# Tuning a nanobody against a phage head closure protein

The target was a phage head closure protein from Hyphomicrobiales. The binding site lay along exposed strands and neighbouring loops, where accessible backbone sat among aromatic and charged side chains.

Target sequence: MTVFFIDPGRFRAPLALDVADLEPDGAGGLTGGWTETASFYGRVEPVAAGPRFAGDQFLEDTTHRITIRHRADVKAGMRLRKAGRHFAILSVHDPDESGRYLVCLAREEQL

Starting nanobody: QVQLQESGGGLVQPGGSLRLSCAASGTDISKNAMGWYRQAPGKERELVASIASDGSADYAESVEGRFTISRDNVKNTLYLQMNSLKPEDTAMYYCRDVRHKSWGQGTQVTVSS

Computed backbone of the complex, before any changes:
């Protein structure tokens, strides 16, 4: 239920949605870069260190919660970009199952 | 290969309305994320409205409730209906096909106070 406590402020951050360009070179990770597939506004909120007691490695890696209007094209494994900042999407869920919003739990990546 | 042609801009008084059109070729806009952007002199280009492949629309706060993005799949044309226009809406407006990283040439909207 913590996601129902989304700040009632407006979605003001311009975001780009990127999809990884997978390269088949077998280096054990994603390669080749990113392709922007959508742009929209959202709310980017830093989170304190997540509760380790959930036992999920993705919860420990979460640095930000990014809330956007509901849409079908946003999935884990994609990246949100705000100015020069990159946020790997770890999970996506509809916080109240109303079809109005999505909450993306994300890790900000250092270059 | 993708071509976008904006039209419908012009000079309008505050409170007036305009409808921008973006005729597309070389892509099926019903399946792509599309957007309208604007750039006023001396400012950065900003997203005004976007529409996802599922038809979900998103708007900048400054235009929400006044602007409506839509598309006509038969004509392969994206629209921006702009109502209650204000002097701060004065800008060059651009259509964008995000998937193909394509921009139109722009159409000028001028709202004189």
């Amino acid at each position: 239920m913590t996601v129902f406590f989304i700040d009632p402020g407006r979605f003001r951050a311009p975001l780009a949605l990127d999809v990884a360009d997978l390269e088949p070179d077998g280096a054990g990770g994603l390669t080749g870069g990113w392709t922007e597939t959508a742009s929209f506004y959202g709310r980017v909120e830093p989170v304190a260190a997540g509760p380790r007691f959930a036992g999920d490695q993705f919860l420990e890696d979460t640095t930000h919660r990014i809330t956007i209007r509901h849409r079908a094209d946003v999935k884990a494994g994609m990246r949100l970009r705000k100015a020069g900042r990159h946020f790997a999407i770890l999970s996506v869920h509809d916080p109240d199952e109303s079809g109005r919003y999505l909450v993306c739990l994300a890790r900000e990546e250092q270059l | 290969q993708v071509q976008l042609q904006e039209s419908g801009g012009g000079l309008v008084q505050p409170g007036g309305s305009l409808r921008l059109s973006c005729a597309a070729s070389g892509t099926d806009i019903s399946k792509n994320a599309m957007g309208w952007y604007r750039q006023a002199p001396g400012k950065e280009r900003e997203l005004v409205a976007s529409i996802a492949s599922d038809g979900s629309a998103d708007y900048a706060e400054s235009v929400e409730g006044r602007f409506t993005i839509s598309r006509d799949n038969v004509k392969n044309t994206l629209y921006l209906q702009m109502n209650s226009l204000k002097p701060e809406d004065t800008a060059m407006y651009y259509c964008r096909d995000v998937r193909h990283k394509s921009w139109g040439q722009g159409t000028q909207v001028t709202v004189s106070s």

Numbering is sequential along each chain and follows no antibody scheme. All structures and binding changes here were computed from modelled interfaces, and none was measured.

At the start, the nanobody's framework and its binding loops (CDRs) together covered the target strand from Glu36 to Tyr41. Binder Asp58 and Glu64 formed salt bridges with target Arg69, and binder Glu61 formed one with target Arg10. Each design was made by mutating the best binder so far, called the template.

## 1. A52Y/Y59M

In CDR2, Ala52 grazed target Arg71 and Asp73, while Tyr59 brushed target Tyr41 and Arg69. A52Y/Y59M greatly weakened predicted binding and was discarded. No reliable binding arrangement emerged. A tyrosine may have been too large for position 52, though the change at 59 could also have contributed.

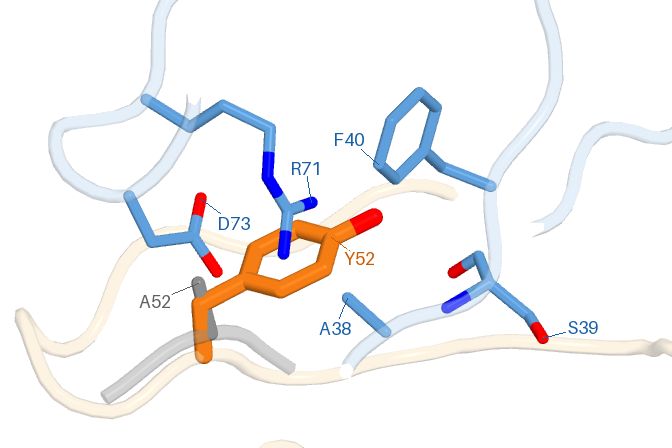
A52Y overlaid on the template's pose, with the old side chain gray, the new one orange, and target residues including Arg71 and Asp73 blue. These views use one predicted model apiece and draw its polar contacts as dashes; a bond that most other predictions lack is treated as absent in the text.

## 2. D58I/V98Y

Besides pairing with target Arg69, CDR2's Asp58 lay against target Phe40 and hydrogen-bonded to the Tyr41 backbone. CDR3's Val98 rested on target Glu36, Thr37 and Ala38. With D58I/V98Y, predicted binding deteriorated sharply versus the template, which was kept. The model could not place this binder with confidence. Isoleucine cannot supply aspartate's polar bonds, and tyrosine may have crowded the strand.

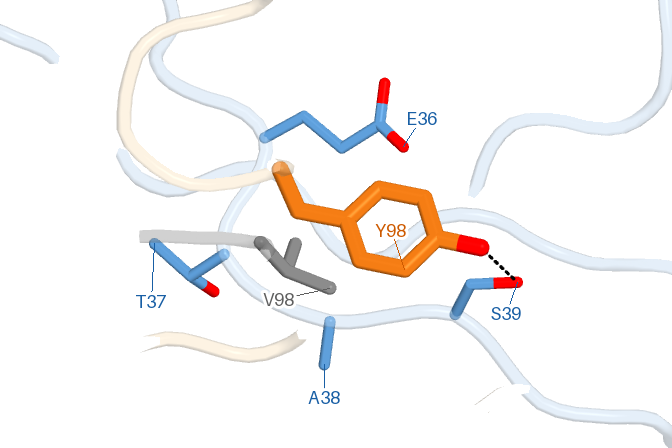
V98Y beside target Glu36, Thr37, Ala38 and Ser39.

## 3. A33L

Ala33 in CDR1 sat against target Ala38. Introducing A33L was predicted to lower binding drastically, so alanine stayed. The modelled complex became too uncertain to read contacts from. Since this was the only mutation, the likely explanation was that the space beside the strand could not hold leucine's branched side chain.

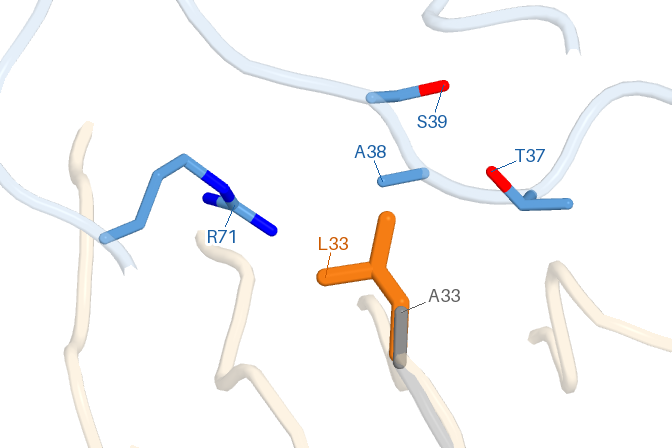
A33L superimposed on the template's pose near target Thr37, Ala38, Ser39 and Arg71.

## 4. I29V/R99K

Ile29 in CDR1 had no lasting contact with the target, and Arg99 in CDR3 only skimmed target Glu36 and Thr37. I29V/R99K improved predicted binding, and both mutations entered the template.

Val29 still made no consistent contact, while Lys99 kept a positive charge lightly touching target Glu36. Elsewhere, binder Ser56 settled against target Arg71, and binder Glu61 against target Gly9. The smaller side chains may have let the nanobody seat differently, but neither mutation could be credited alone.

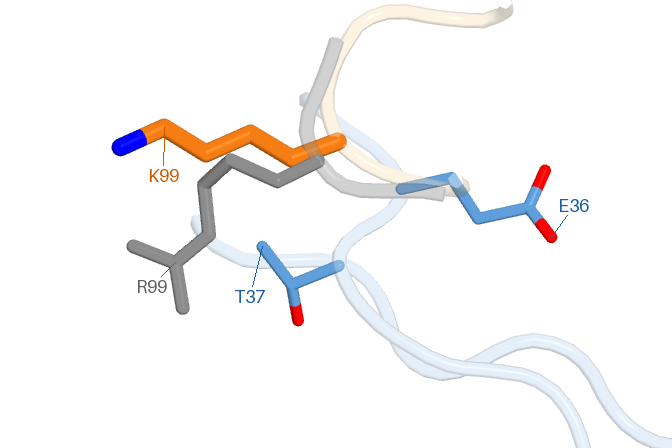
R99K next to target Glu36 and Thr37.

## 5. S56T/D58N

CDR2's Ser56 now leaned on target Arg71, and Asp58 still engaged target Phe40, Tyr41 and Arg69. With S56T/D58N, computed binding fell far below that of the template, and the pair was dropped. No dependable complex was found. Asparagine resembles aspartate in shape but lacks its charge, making a lost salt bridge one suspect and threonine's extra methyl group another.

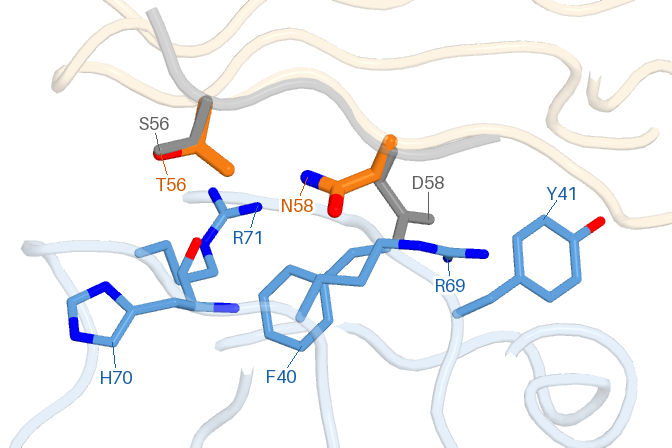
S56T/D58N laid over the template's pose, with target Phe40, Tyr41, Arg69 and Arg71.

## 6. D54R/S56G

Asp54 in CDR2 touched target Ala72 and hydrogen-bonded to its backbone, next to Ser56's contact with target Arg71. Introducing D54R/S56G lowered predicted binding steeply, leaving the template unchanged. The binder's placement became uncertain. Arginine may have been repelled by target Arg71, while glycine removed a side chain and could have loosened the loop.

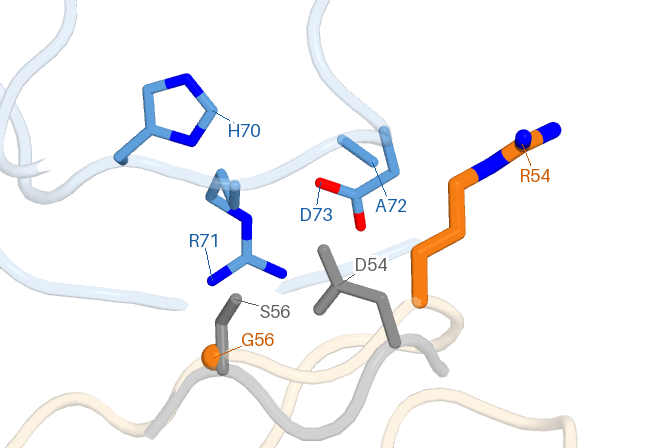
D54R/S56G overlaid on the template's pose beside the target loop from His70 to Asp73.

## 7. S56Q/D58Y

These mutations enlarged Ser56, which met target Arg71, and Asp58, which met target Phe40, Tyr41 and Arg69. S56Q/D58Y severely weakened modelled binding and was set aside. There was no trustworthy structure to inspect. Tyrosine can stack with aromatic rings and arginines, but any such benefit was probably outweighed by the pair's added bulk or the missing negative charge.

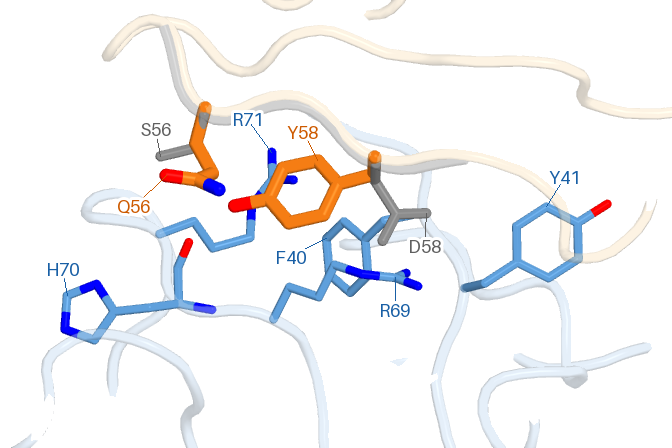
S56Q/D58Y placed on the template's pose near target Phe40, Tyr41, Arg69 and Arg71.

## 8. D58G/K99G

Asp58 combined packing, a hydrogen bond and the salt bridge to target Arg69, whereas Lys99 merely brushed target Glu36. With D58G/K99G, predicted binding deteriorated heavily versus the template, which stood. The model settled on no convincing arrangement. Glycine adds no bulk, so lost side-chain interactions or greater backbone flexibility were likelier causes than crowding.

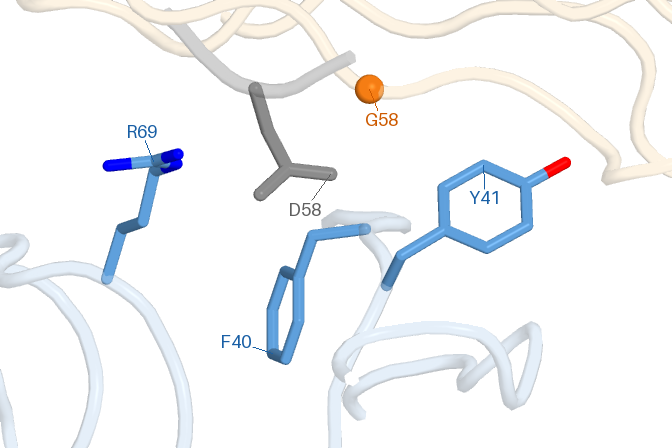
D58G facing target Phe40, Tyr41 and Arg69.

## 9. A33S

Ala33 still rested on target Ala38. Introducing A33S was predicted to raise binding to the target, and this design became the template.

Ser33 kept the same contact and gained no new one, so the contacts did not explain the improvement. Together with A33L, the result suggested that this position had room for a hydroxyl group but not for a much larger hydrocarbon.

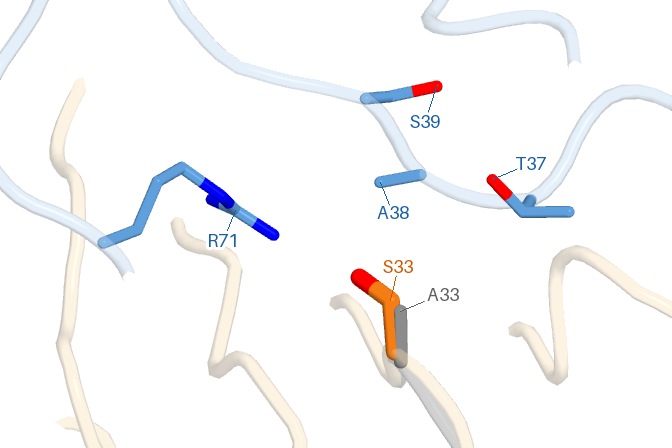
A33S alongside target Thr37, Ala38, Ser39 and Arg71.

## 10. R96H/V98I

In CDR3, Arg96 formed a salt bridge with target Glu36, and Val98 covered target Glu36 through Ala38. R96H/V98I improved predicted binding, and both mutations were carried forward.

Ile98 kept valine's contacts and also reached target Ser39. His96 made no stable contact, and framework Tyr37 lost its hydrogen bond to target Ser39. Fuller packing along the strand may have outweighed the polar losses, since exposed salt bridges often contribute little, but neither mutation was tested separately.

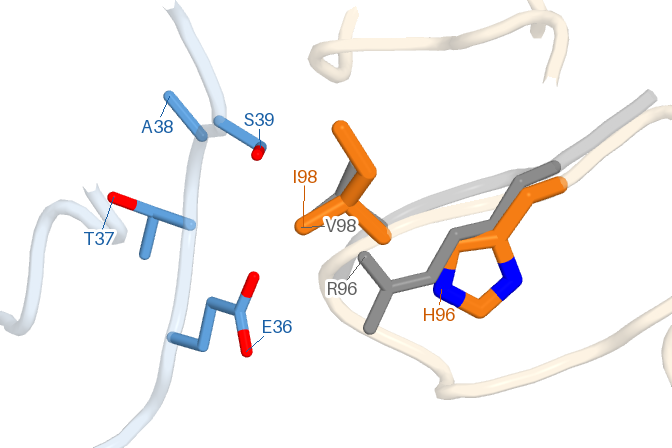
R96H/V98I along the target strand from Glu36 to Ser39.

## 11. D54A

Asp54 held target Ala72 through packing and a backbone hydrogen bond. With D54A, computed binding deteriorated versus the template, so aspartate remained.

Ala54 had no persistent contact with the target. Binder Glu61 also lost its packing against target Arg12, as did Ile98 against target Thr37. Hydrogen bonds appeared from binder Ser33 to the target's Thr37 backbone and from binder Tyr37 to target Ser39, but apparently did not make up for releasing the target loop.

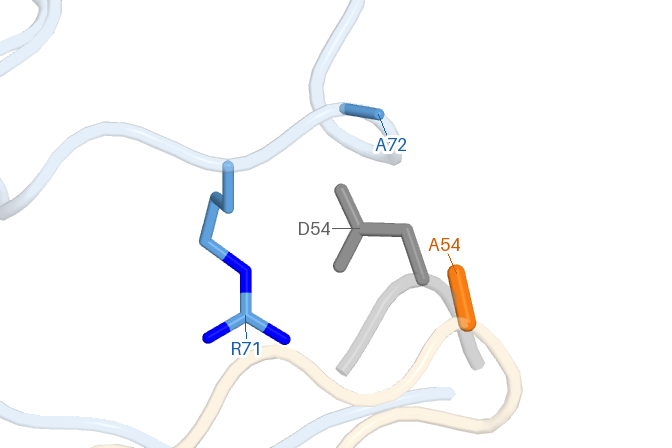
D54A near target Arg71 and Ala72.

## 12. S50Y/D58S

Both of these CDR2 residues hydrogen-bonded to the target backbone, Ser50 at Ser39 and Asp58 at Tyr41. Introducing S50Y/D58S lowered predicted binding by a wide margin, and the template was retained. The new contacts could not be reliably modelled. Tyrosine may not have fitted where serine approached the strand so closely, and serine at 58 offered no charge for target Arg69.

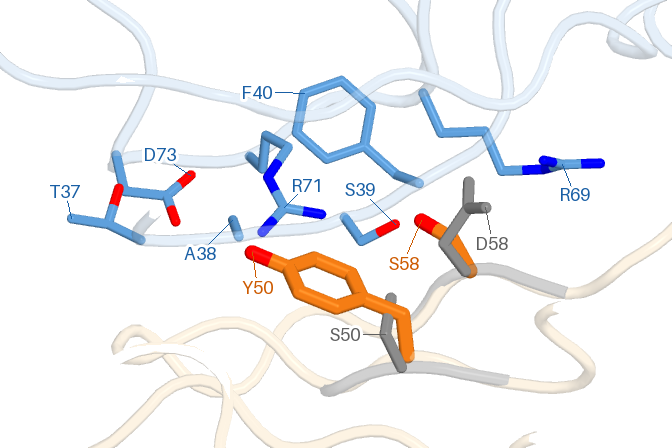
S50Y/D58S superimposed on the template's pose, with target residues including Ser39, Phe40 and Arg69.

## 13. D54F/S56A

Asp54 and Ser56 contacted target Ala72 and Arg71, respectively. D54F/S56A weakened predicted binding dramatically and went no further. The nanobody had no well-defined position on the target. Nonpolar side chains were probably a poor match for a loop presenting charges and exposed backbone.

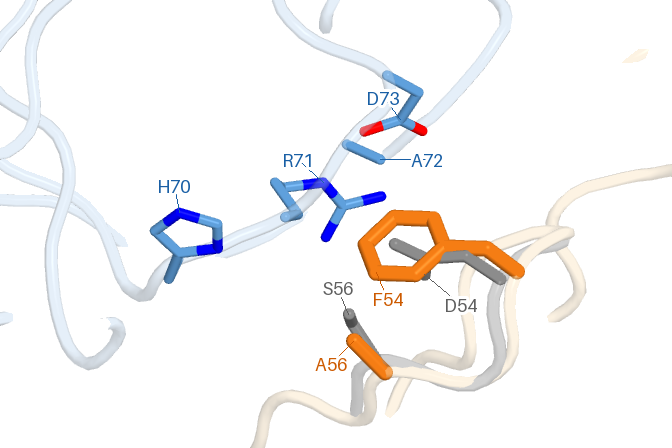
D54F/S56A laid over the template's pose by target His70, Arg71, Ala72 and Asp73.

## 14. D54N

This mutation replaced the carboxylate of Asp54, the hydrogen-bond partner of target Ala72, with a neutral amide. With D54N, predicted binding dropped far below that of the template, which stayed in place.

Asn54 only grazed target Ala72, and the hydrogen bond was gone. Because the two side chains are similar in size, the carboxylate itself seemed to matter. The contacts did not explain why asparagine fared worse than alanine.

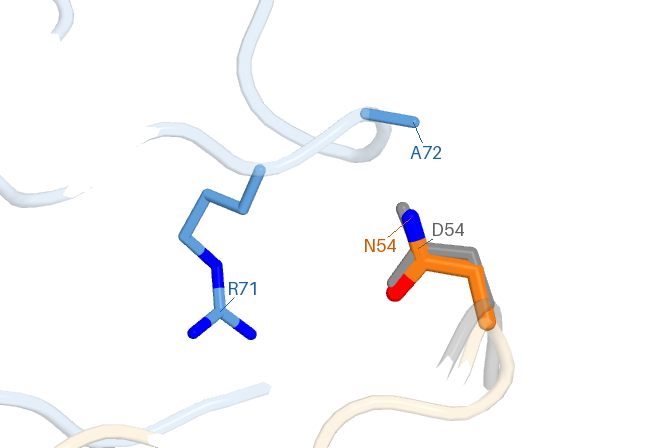
D54N beside target Arg71 and Ala72.

## 15. S33A/K99R

Ser33 lay against target Ala38, and Lys99 lightly touched target Thr35 and Glu36. Introducing S33A/K99R, which restored both starting residues, was predicted to lower binding, and neither reversal was kept.

Arg99 pressed against target Thr35, but Ala33 only skimmed target Thr37 and Ala38. Binder Asp54 and Ser56 also lost their hold on target Ala72 and Arg71, suggesting a shift in how the nanobody sat. The decline agreed with serine's advantage in design 9, although position 99's share remained unclear.

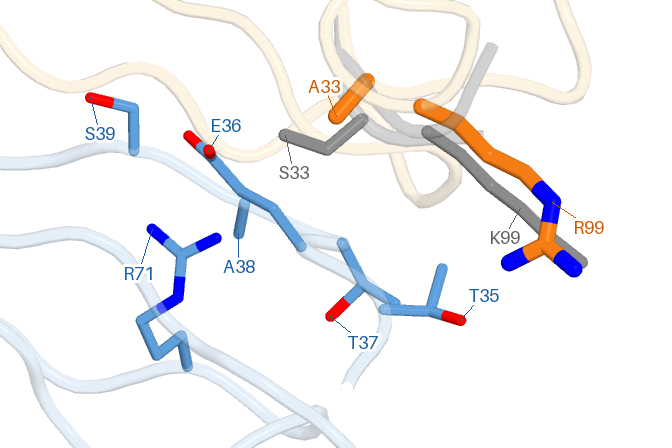
S33A/K99R with target Thr35 through Ser39 and Arg71.

## 16. A52K/I98R

Ala52 just reached target Arg71 and Asp73, while Ile98 spanned target Glu36 through Ser39. A52K/I98R greatly weakened computed binding and was rejected. The model produced no credible complex. Although target Asp73 and Glu36 offered possible charge partners, the long, positive side chains may have crowded the interface or disrupted its close packing.

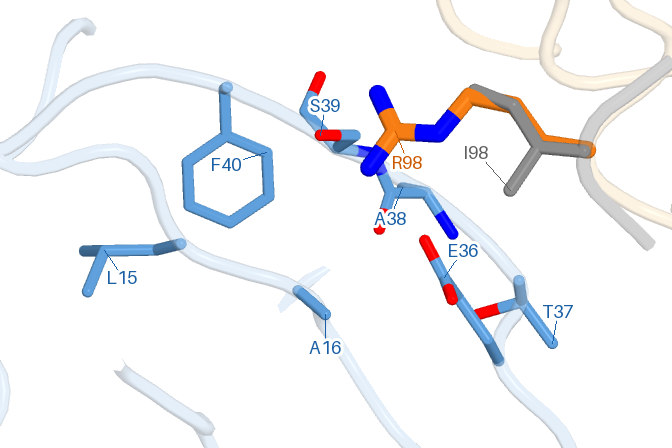
I98R overlaid on the template's pose near target Leu15, Ala16 and Glu36 through Phe40.

## 17. D58E/I98T

Asp58 engaged target Phe40, Tyr41 and Arg69, and Ile98 covered the preceding stretch of target strand. With D58E/I98T, predicted binding deteriorated sharply versus the template, and neither mutation was adopted. The binding geometry was left unresolved. Glutamate preserved the charge but may have reached too far, while the smaller, more polar threonine may have packed less well.

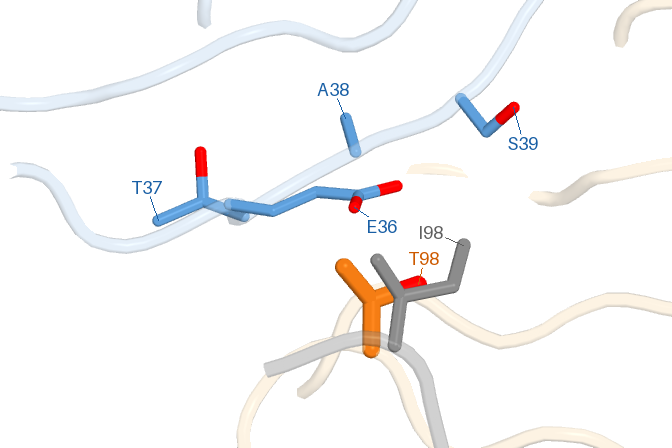
I98T against target Glu36, Thr37, Ala38 and Ser39.

## The final design

The best binder overall was design 10, carrying I29V/A33S/R96H/V98I/R99K. Its predicted binding was far better than the starting nanobody's, and its interface was modelled with confidence.

Final sequence: QVQLQESGGGLVQPGGSLRLSCAASGTDVSKNSMGWYRQAPGKERELVASIASDGSADYAESVEGRFTISRDNVKNTLYLQMNSLKPEDTAMYYCHDIKHKSWGQGTQVTVSS

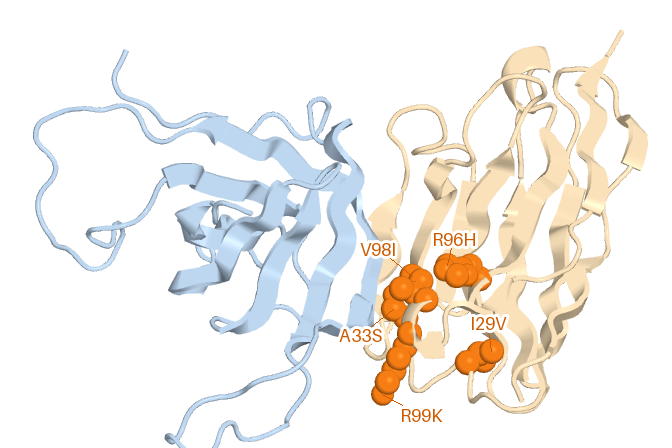
The final complex, with the target pale blue, the binder pale orange, and side chains that differ from the start shown as orange spheres.

## What this target wants from a binder

Along the target strand, the predictions favored a close fit from modestly sized side chains. The binder's small Ser33 met target Ala38, Ser50 bonded to the target's Ser39 backbone, and aliphatic Ile98, introduced alongside His96, covered target Glu36 through Ser39. Framework Leu47 and Ala60, which were never mutated, extended the packing to target Tyr41.

Around the target's arginines, the predictions favored acidic residues. The case for binder Asp54, bonded to the backbone of target Ala72, was clearest, because both single substitutions lowered predicted binding. Every design lacking Asp58 also fared far worse, although each carried a second mutation. Binder Glu64 shared target Arg69 with Asp58, Glu61 ended up paired with target Arg12, and Ser56 rested on target Arg71.

The predictions argued against bulk at binder position 33 and against removing the carboxylate at 54. On the less direct evidence of paired mutations, they also discouraged replacing Asp58, placing large side chains at 50 or 52, and putting aromatic, charged or polar residues at 98.